# Reading an Ecp2 minibinder, side chain by side chain

The target is an Ecp2 effector protein domain-containing protein from Diaporthales fungi, possibly just one domain of it: MHLTSVVMAPVIATLAGTGFTSAMPGPWSVPQEHFEVLSMRQSTPLNPDAVSDVQCLDPEAHIVFHDENAAQLSICNGLSGNDPARKCPGTAPVTIGKRGSALFVLTALSPHSTLVSANINISKLRWDECVRAARAKCPTGSMSGVCVGGATWGGDVAFSLQSTLYVEEL

The starting design is an 80-residue helical minibinder: DKKKKKKLLKLLKKIAKAAKKYAEEKGDKRKRILYEMAEIFIKHKKSEEELKAQLRMQALVLKNYPDFKELRKEIKEVLK

Backbone model:
């Protein structure tokens, strides 16, 4: 029996559903998207092949973990909800997710540089697999990488995660 | 606003051209990915905020490449 069952049990037993985070007031409240990300990760094994070309940029960049998870689900005008297969609509080549200290920028890469423009249609689950795999290589700070798949026409999705707080680090 | 966006586009074009030449000469996959991303932003004329974010990311990826030192300085100045 793995830790997955134990973690799920405390969350379920303590709070009937997701309401406990909505009861906390003020700017220090942990957003619901954070717990949604944690839940997906507990039910899905780490997939190191979900990302390629990971680069750790600034390991000292200040990015609050729950801001990162909320920003992750804020791409494509929001992916949070109870459907892990929810996906970006495949209509834009660029999307941004921004929450607090965290800024994600995603760009669809074409499989053929000359013929078709690709758009982002990555699913919430595939996108999380990609971010998680990148974080396995870059545990802290800003980073960039390429999600394998997630664009139309079989293309990949390049992404970066940056801090909104570190303007001077250039 | 229009003038600032034009400056950002011009800088992104400069870094894309430099990244493309470097990638072709050295076979550097990372520089090729950066060039492709920049071309998409230029082609779709993304907003001032999006252009700033892309330029900041490009500067960070290229932080330790001496050939891009002067271009990174230009980016830092425009992003002030």
């Amino acid at each position: 029996m793995h830790l997955t069952s134990v973690v799920m049990a405390p969350v379920i037993a303590t709070l009937a559903g997701t309401g406990f985070t909505s009861a906390m007031p003020g700017p220090w409240s942990v957003p619901q998207e954070h717990f949604e990300v944690l839940s997906m990760r507990q039910s899905t094994p780490l997939n190191p092949d979900a990302v390629s070309d990971v680069q750790c940029l600034d390991p000292e960049a200040h990015i609050v973990f729950h801001d990162e998870n909320a920003a992750q689900l804020s791409i494509c005008n929001g992916l949070s909800g109870n459907d892990p297969a929810r996906k970006c609509p495949g209509t834009a080549p660029v999307t941004i997710g921004k929450r607090g200290s965290a800024l994600f920028v995603l760009t669809a890469l074409s499989p053929h540089s000359t013929l078709v423009s690709a758009n982002i249609n990555i699913s919430k689950l595939r996108w999380d697999e990609c971010v998680r795999a990148a974080r396995a290589k870059c545990p802290t700070g800003s980073m960039s990488g390429v999600c394998v798949g997630g664009a139309t026409w079989g293309g990949d999705v390049a992404f970066s995660l940056q801090s909104t707080l570190y303007v001077e680090e250039l | 606003d229009k003038k600032k966006k034009k400056k950002l586009l011009k800088l992104l074009k400069k870094i894309a051209k430099a990244a493309k030449k470097y990638a072709e000469e050295k076979g550097d996959k990372r520089k090729r990915i950066l060039y492709e991303m920049a071309e998409i932003f230029i082609k779709h004329k993304k907003s001032e905020e999006e252009l700033k974010a892309q330029l900041r990311m490009q500067a960070l990826v290229l932080k330790n490449y001496p050939d891009f030192k002067e271009l990174r300085k230009e980016i830092k100045e425009v992003l002030k």

The site is a surface of β-strands bordered by loops. The target's strands offer nonpolar residues such as L57, V94, I96 and V105 alongside polar Q55, K98, T107 and Q162. Its loops add D53, P93 and a C-terminal tail ending in E168, E169 and L170. The binder meets this surface mainly with helices 2 and 3.

All structures and binding effects here are inferred by computation, not observed in an experiment. Each trial makes its substitutions in the best design so far, the incumbent, and is judged against it.

## Trial 1: L60K

Which direction does binding move with L60K?

Prediction: Sharply downward. In the starting design, L60 on helix 3 rests against target L57, E169 and L170. The lysine variant cannot be placed reliably on the target, so its contacts are unknown. Lysine might seem a good partner for E169, but it probably fills the space between two leucines poorly, and burying its charge there would be costly.

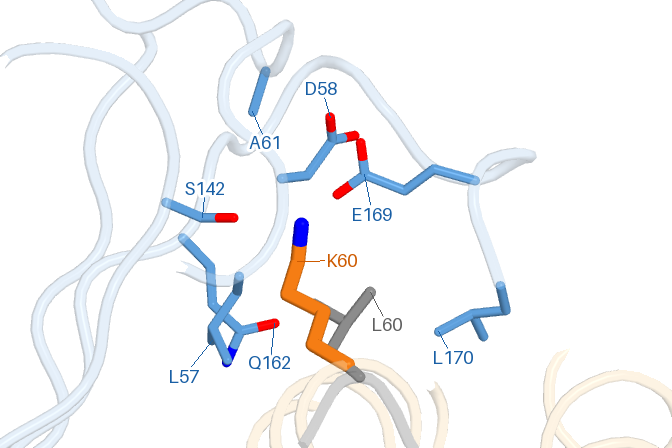
L60K laid onto the earlier design's pose near target L57, E169 and L170, with the old side chain gray, the new one orange and target residues blue. Each close-up shows one of several predicted models, with close polar atoms joined by dashes; the discussion ignores those that don't recur across predictions.

## Trial 2: E36Y and R56K

Would one anticipate the variant with E36Y and R56K to bind less well than the incumbent?

Prediction: Yes, much weaker binding is anticipated. E36 on helix 2 hydrogen-bonds to the backbone of target S110, while R56 on helix 3 lies against target Q162 and L170. Tyrosine replaces a carboxylate with a bulky ring, and lysine lacks arginine's broad, flat tip. Either could disturb the fit, but with both changed and no dependable model of the complex, neither can be singled out.

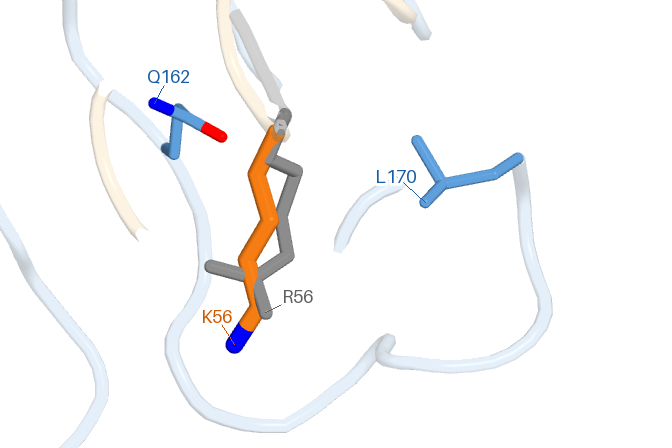
R56K laid onto the earlier design's pose, beside target Q162 and L170.

## Trial 3: K29R

Is the interaction with the target likely to be reinforced by K29R?

Prediction: Yes, likely reinforced. K29 on helix 2 presses against target D53 and forms a salt bridge with it, and arginine does both as well. The contacts alone therefore do not explain the gain. One possibility is that arginine's guanidinium group, with more hydrogen-bond donors, holds the carboxylate more securely. K29R joins the incumbent.

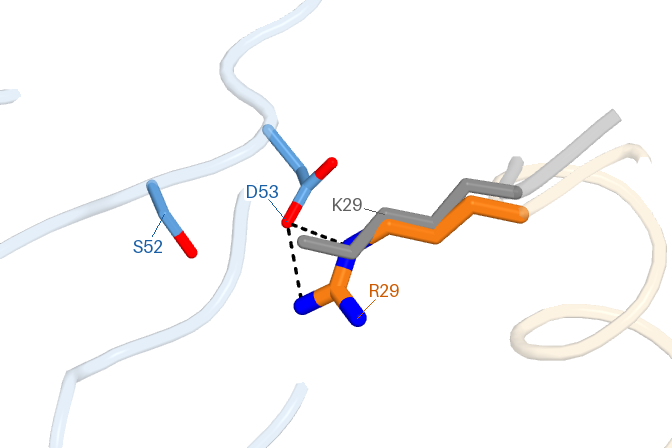
K29R beside target S52 and D53.

## Trial 4: K76E

Which way does K76E shift binding?

Prediction: A long way down. K76 on helix 4 leans on target L170, whereas glutamate makes no lasting contact with the target. Elsewhere, binder R30 loses its hydrogen bond to target Q55, and binder L60 parts from L170. The shorter, negative side chain may be a poor neighbour for the acidic tail, and the other losses suggest that the binder settles differently.

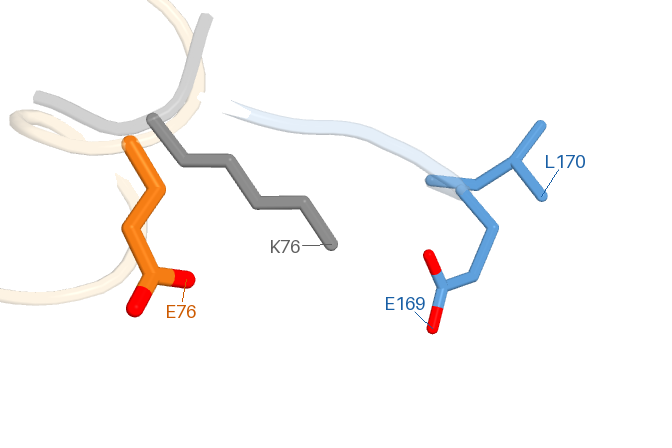
K76E near target E169 and L170.

## Trial 5: I40F

Should we expect the I40F variant to bind less well than the incumbent?

Prediction: Yes, far less well. I40 on helix 2 nestles against target P93 and T107. With phenylalanine, no convincing binding arrangement emerges. Both side chains are hydrophobic, so shape is the likelier problem: a rigid aromatic ring may not fit where compact isoleucine does.

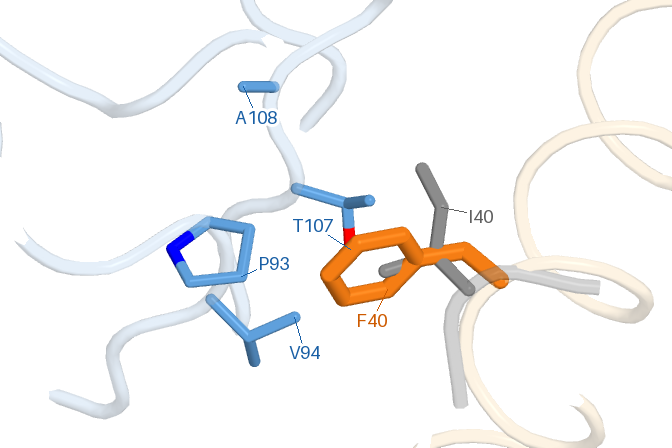
I40F with target P93, V94, T107 and A108.

## Trial 6: I40E

Is I40E likely to strengthen the interaction?

Prediction: No, it is likely to undermine it badly. Glutamate still touches target T107 but gives up isoleucine's contact with target P93, and it brings a charge to a largely nonpolar patch. Taken with the phenylalanine result, this suggests that position 40 needs both a modest size and a hydrophobic surface.

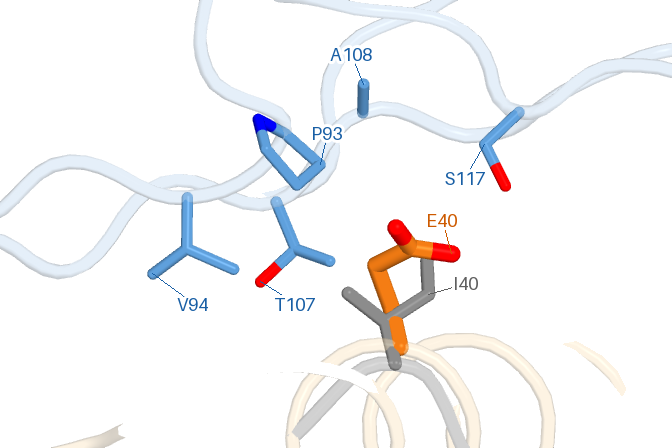
I40E with target P93, V94 and T107.

## Trial 7: E50R

Where does E50R take binding?

Prediction: Downward. E50 on helix 3 lies against target I96, and arginine keeps that contact. The losses appear elsewhere, as binder F41 leaves target V105 and binder V61 stops resting on target Q55. A longer side chain may nudge the helices out of place. Its positive charge may also be unwelcome near target K98, which pairs with binder E49.

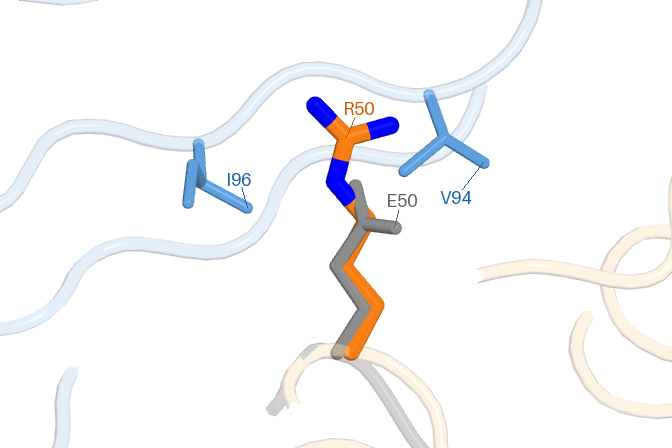
E50R beside target V94 and I96.

## Trial 8: V61I

Would one anticipate weaker binding from V61I than from the incumbent?

Prediction: Yes, weaker binding is anticipated. At the end of helix 3, V61 sits against target Q55, while isoleucine meets target L57 and S144 instead. The substitution adds just one carbon, and its new contacts bring no benefit. Space here may be tight enough that extra bulk alters how the helix sits.

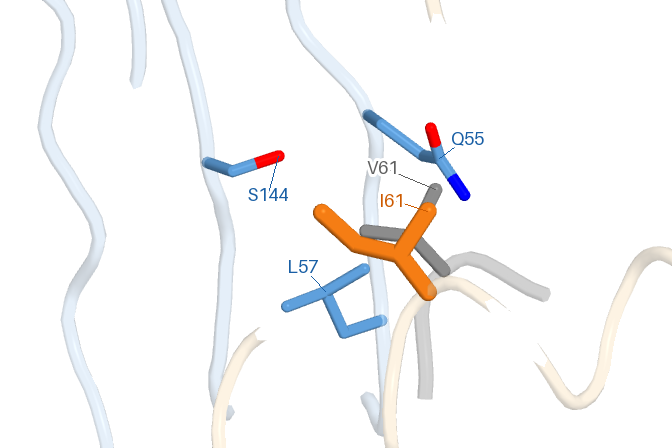
V61I among target Q55, L57 and S144.

## Trial 9: K76R

Is the interface likely to be reinforced by K76R?

Prediction: No, likely undermined. Arginine keeps both lysine's positive charge and its contact with target L170, so the contacts offer no explanation. Charge alone seems insufficient at this helix 4 position, where lysine's slimmer, more flexible shape may also matter.

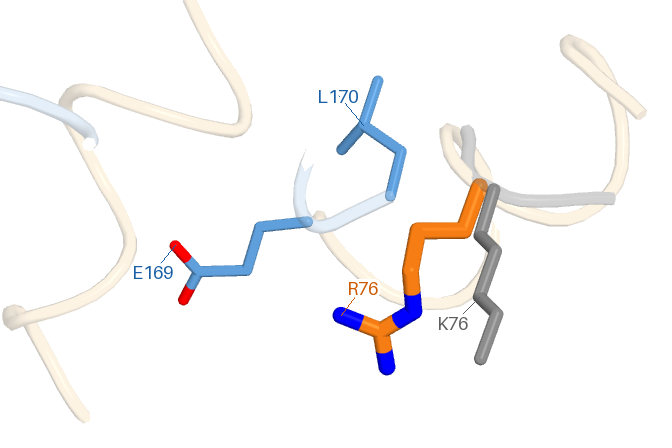
K76R near target E169 and L170.

## Trial 10: K63Y

Which direction does binding move with K63Y?

Prediction: Steeply downward. K63, in the loop after helix 3, only grazes target E169. Tyrosine makes a fuller contact with target L170, but binder F41 loses its packing against target V105, as does binder V61 against target Q55. The ring may gain its place on the tail at the expense of the fit across the strands. Removing a positive charge near the tail's glutamates could add to the cost.

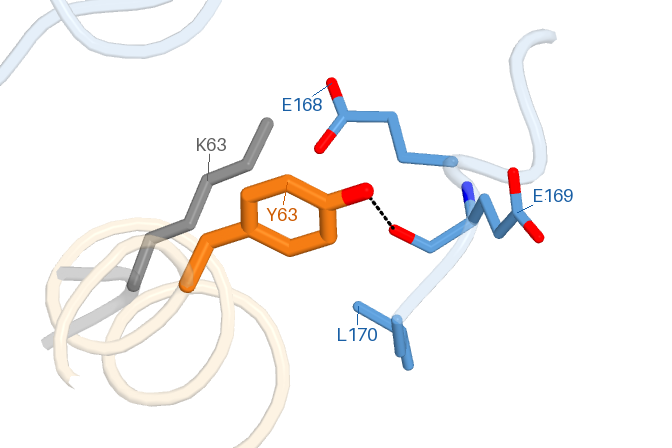
K63Y beside target E168, E169 and L170.

## Trial 11: K76M

Would one expect the K76M variant to bind less well than the incumbent?

Prediction: Yes, much less well. Methionine resembles an uncharged lysine, and it still lies against target L170, so packing does not account for the drop. Across the substitutions at position 76, removing or reversing the positive charge costs more than keeping it. Attraction to the target's acidic tail is a plausible reason, although no salt bridge appears in the models.

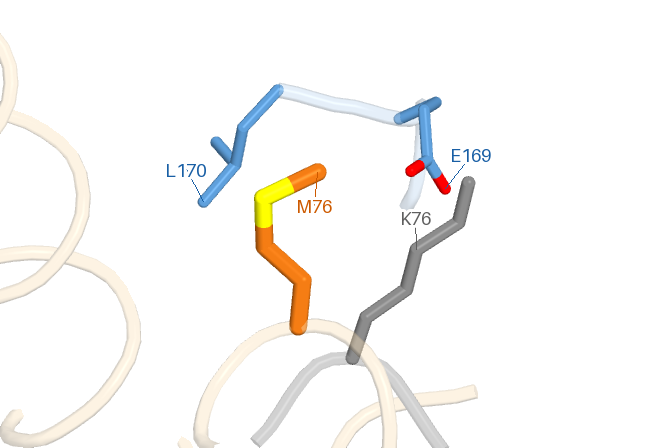
K76M near target E169 and L170.

## Trial 12: K26H

Is K26H likely to reinforce the interaction?

Prediction: Yes, likely reinforced. Position 26 lies at the end of helix 1, and neither lysine nor histidine stays in touch with the target, leaving the gain unexplained by contacts. Histidine might help the turn into helix 2, or ease repulsion within this lysine-rich binder. K26H is carried forward alongside K29R.

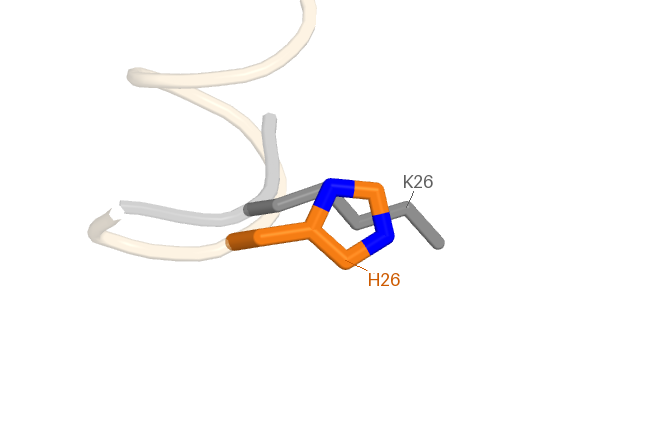
K26H, with no target residue close enough to be drawn.

## Trial 13: L51A

Which way does binding go with L51A?

Prediction: Far downward. Neither leucine nor alanine at this helix 3 position makes a sustained target contact, yet binder V61 loses its backbone hydrogen bond to target Q55. The effect is presumably indirect. Leucine may brace the binder's own helices, and trimming it to a methyl group could loosen the surface they present.

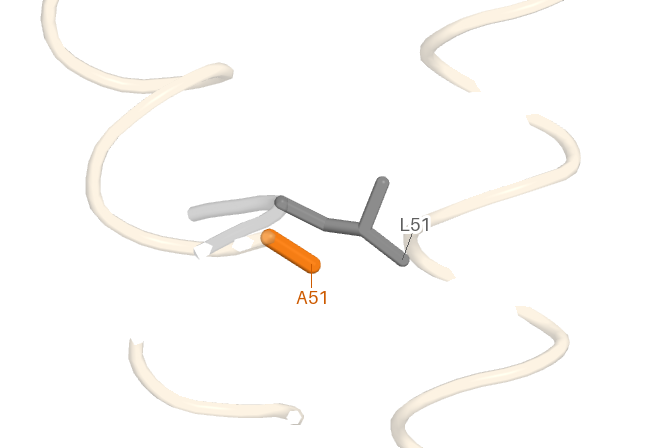
L51A, with no target residue near enough to appear.

## Trial 14: R29K

Would one anticipate the R29K variant to bind less well than the incumbent?

Prediction: Yes, weaker binding is anticipated. Restoring lysine preserves both the packing and the salt bridge with target D53, so again the contacts do not distinguish the two residues. The preference for arginine now holds with either lysine or histidine at position 26, and R29 stays.

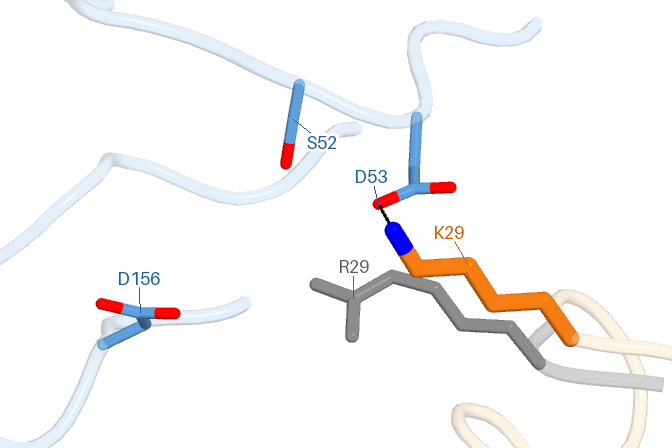
R29K with target S52, D53 and D156.

## Trial 15: R30I and H44T

Are R30I and H44T together likely to strengthen the interaction?

Prediction: Yes, likely strengthened. Both positions are on helix 2. R30 touches target Q55 and hydrogen-bonds to it, while isoleucine gives up that bond and fits against both target D53 and Q55. H44 rests on target P93, whereas threonine only brushes P93 and V94. Binder V61 also loses its backbone hydrogen bond to Q55.

Closer nonpolar packing at position 30 or less crowding at position 44 could outweigh the lost bonds, but neither substitution is tested alone. Both enter the incumbent.

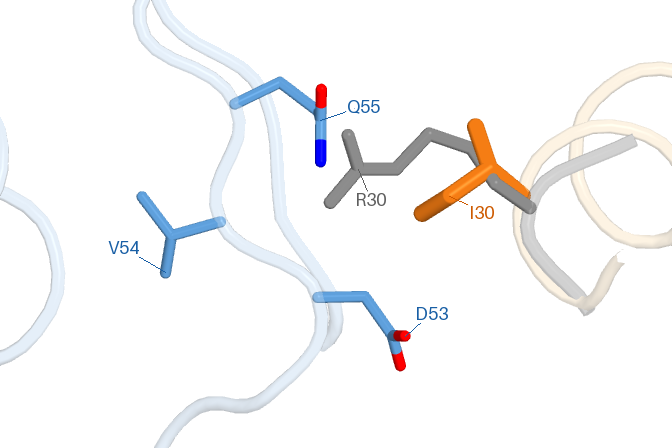
R30I beside target D53, V54 and Q55.

## Trial 16: V61L

Which direction does binding move with V61L?

Prediction: Strongly downward. In this incumbent, V61 rests on target L57. Leucine reaches both L57 and Q55, but binder I33 loses contact with target V146. As with isoleucine, a larger side chain touches more of the target and fares worse, suggesting that valine's small size lets the rest of the interface seat properly.

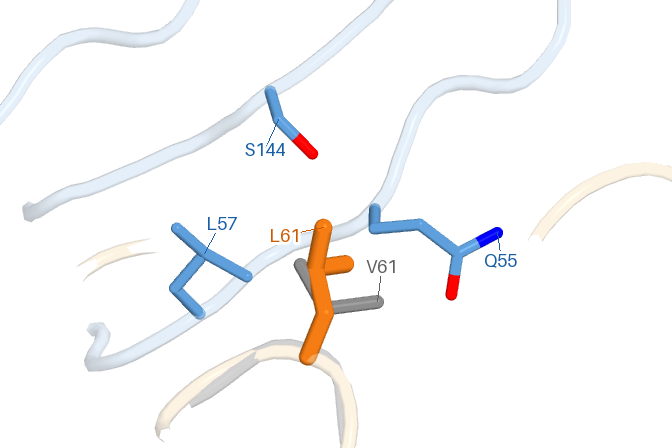
V61L among target Q55, L57 and S144.

## The final design

The best design comes from trial 15 and carries K26H, K29R, R30I and H44T: DKKKKKKLLKLLKKIAKAAKKYAEEHGDRIKRILYEMAEIFIKTKKSEEELKAQLRMQALVLKNYPDFKELRKEIKEVLK

Its predicted binding is far better than that of the starting design, and its interface is modelled with confidence.

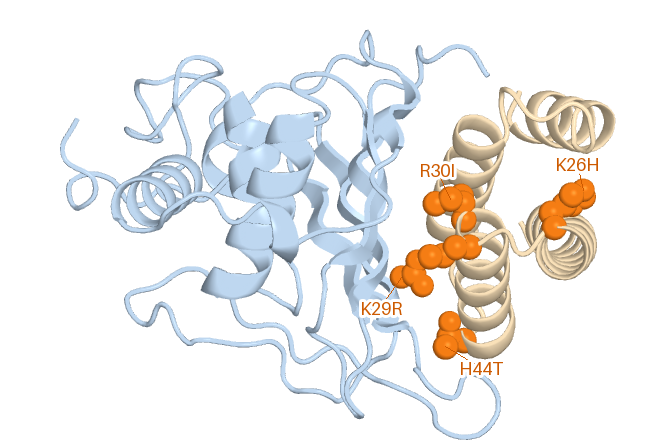
The whole final complex, with the target pale blue, the binder pale orange and side chains that differ from the start as orange spheres.

## What this target wants

The predictions favor a closely fitted hydrophobic centre. On helix 2, binder I33 meets target L109 and V146, M37 meets T107 and A158, I40 meets P93 and T107, and F41 meets V94 and V105. On helix 3, binder M57 covers target S160, A59 and L60 touch L170, and L60 and V61 rest on L57. Of these, the tested positions prefer isoleucine at 40, leucine at 60 and valine at 61.

Around that centre, the predictions favor arginine at 29 for target D53, glutamate over arginine at 50 beside target I96, and lysines at 63 and 76 near the acidic tail. Binder E49's salt bridge to target K98 and A53's backbone hydrogen bond to target Q162 persist, though neither is tested. I30 and T44 are supported only as a pair. Away from the target, histidine is preferred at 26 and leucine at 51.

The models argue against charge at 40 or 60, extra bulk at 40 or 61, and combining E36Y with R56K. They also discourage chasing a new local contact when it costs packing elsewhere on the strands.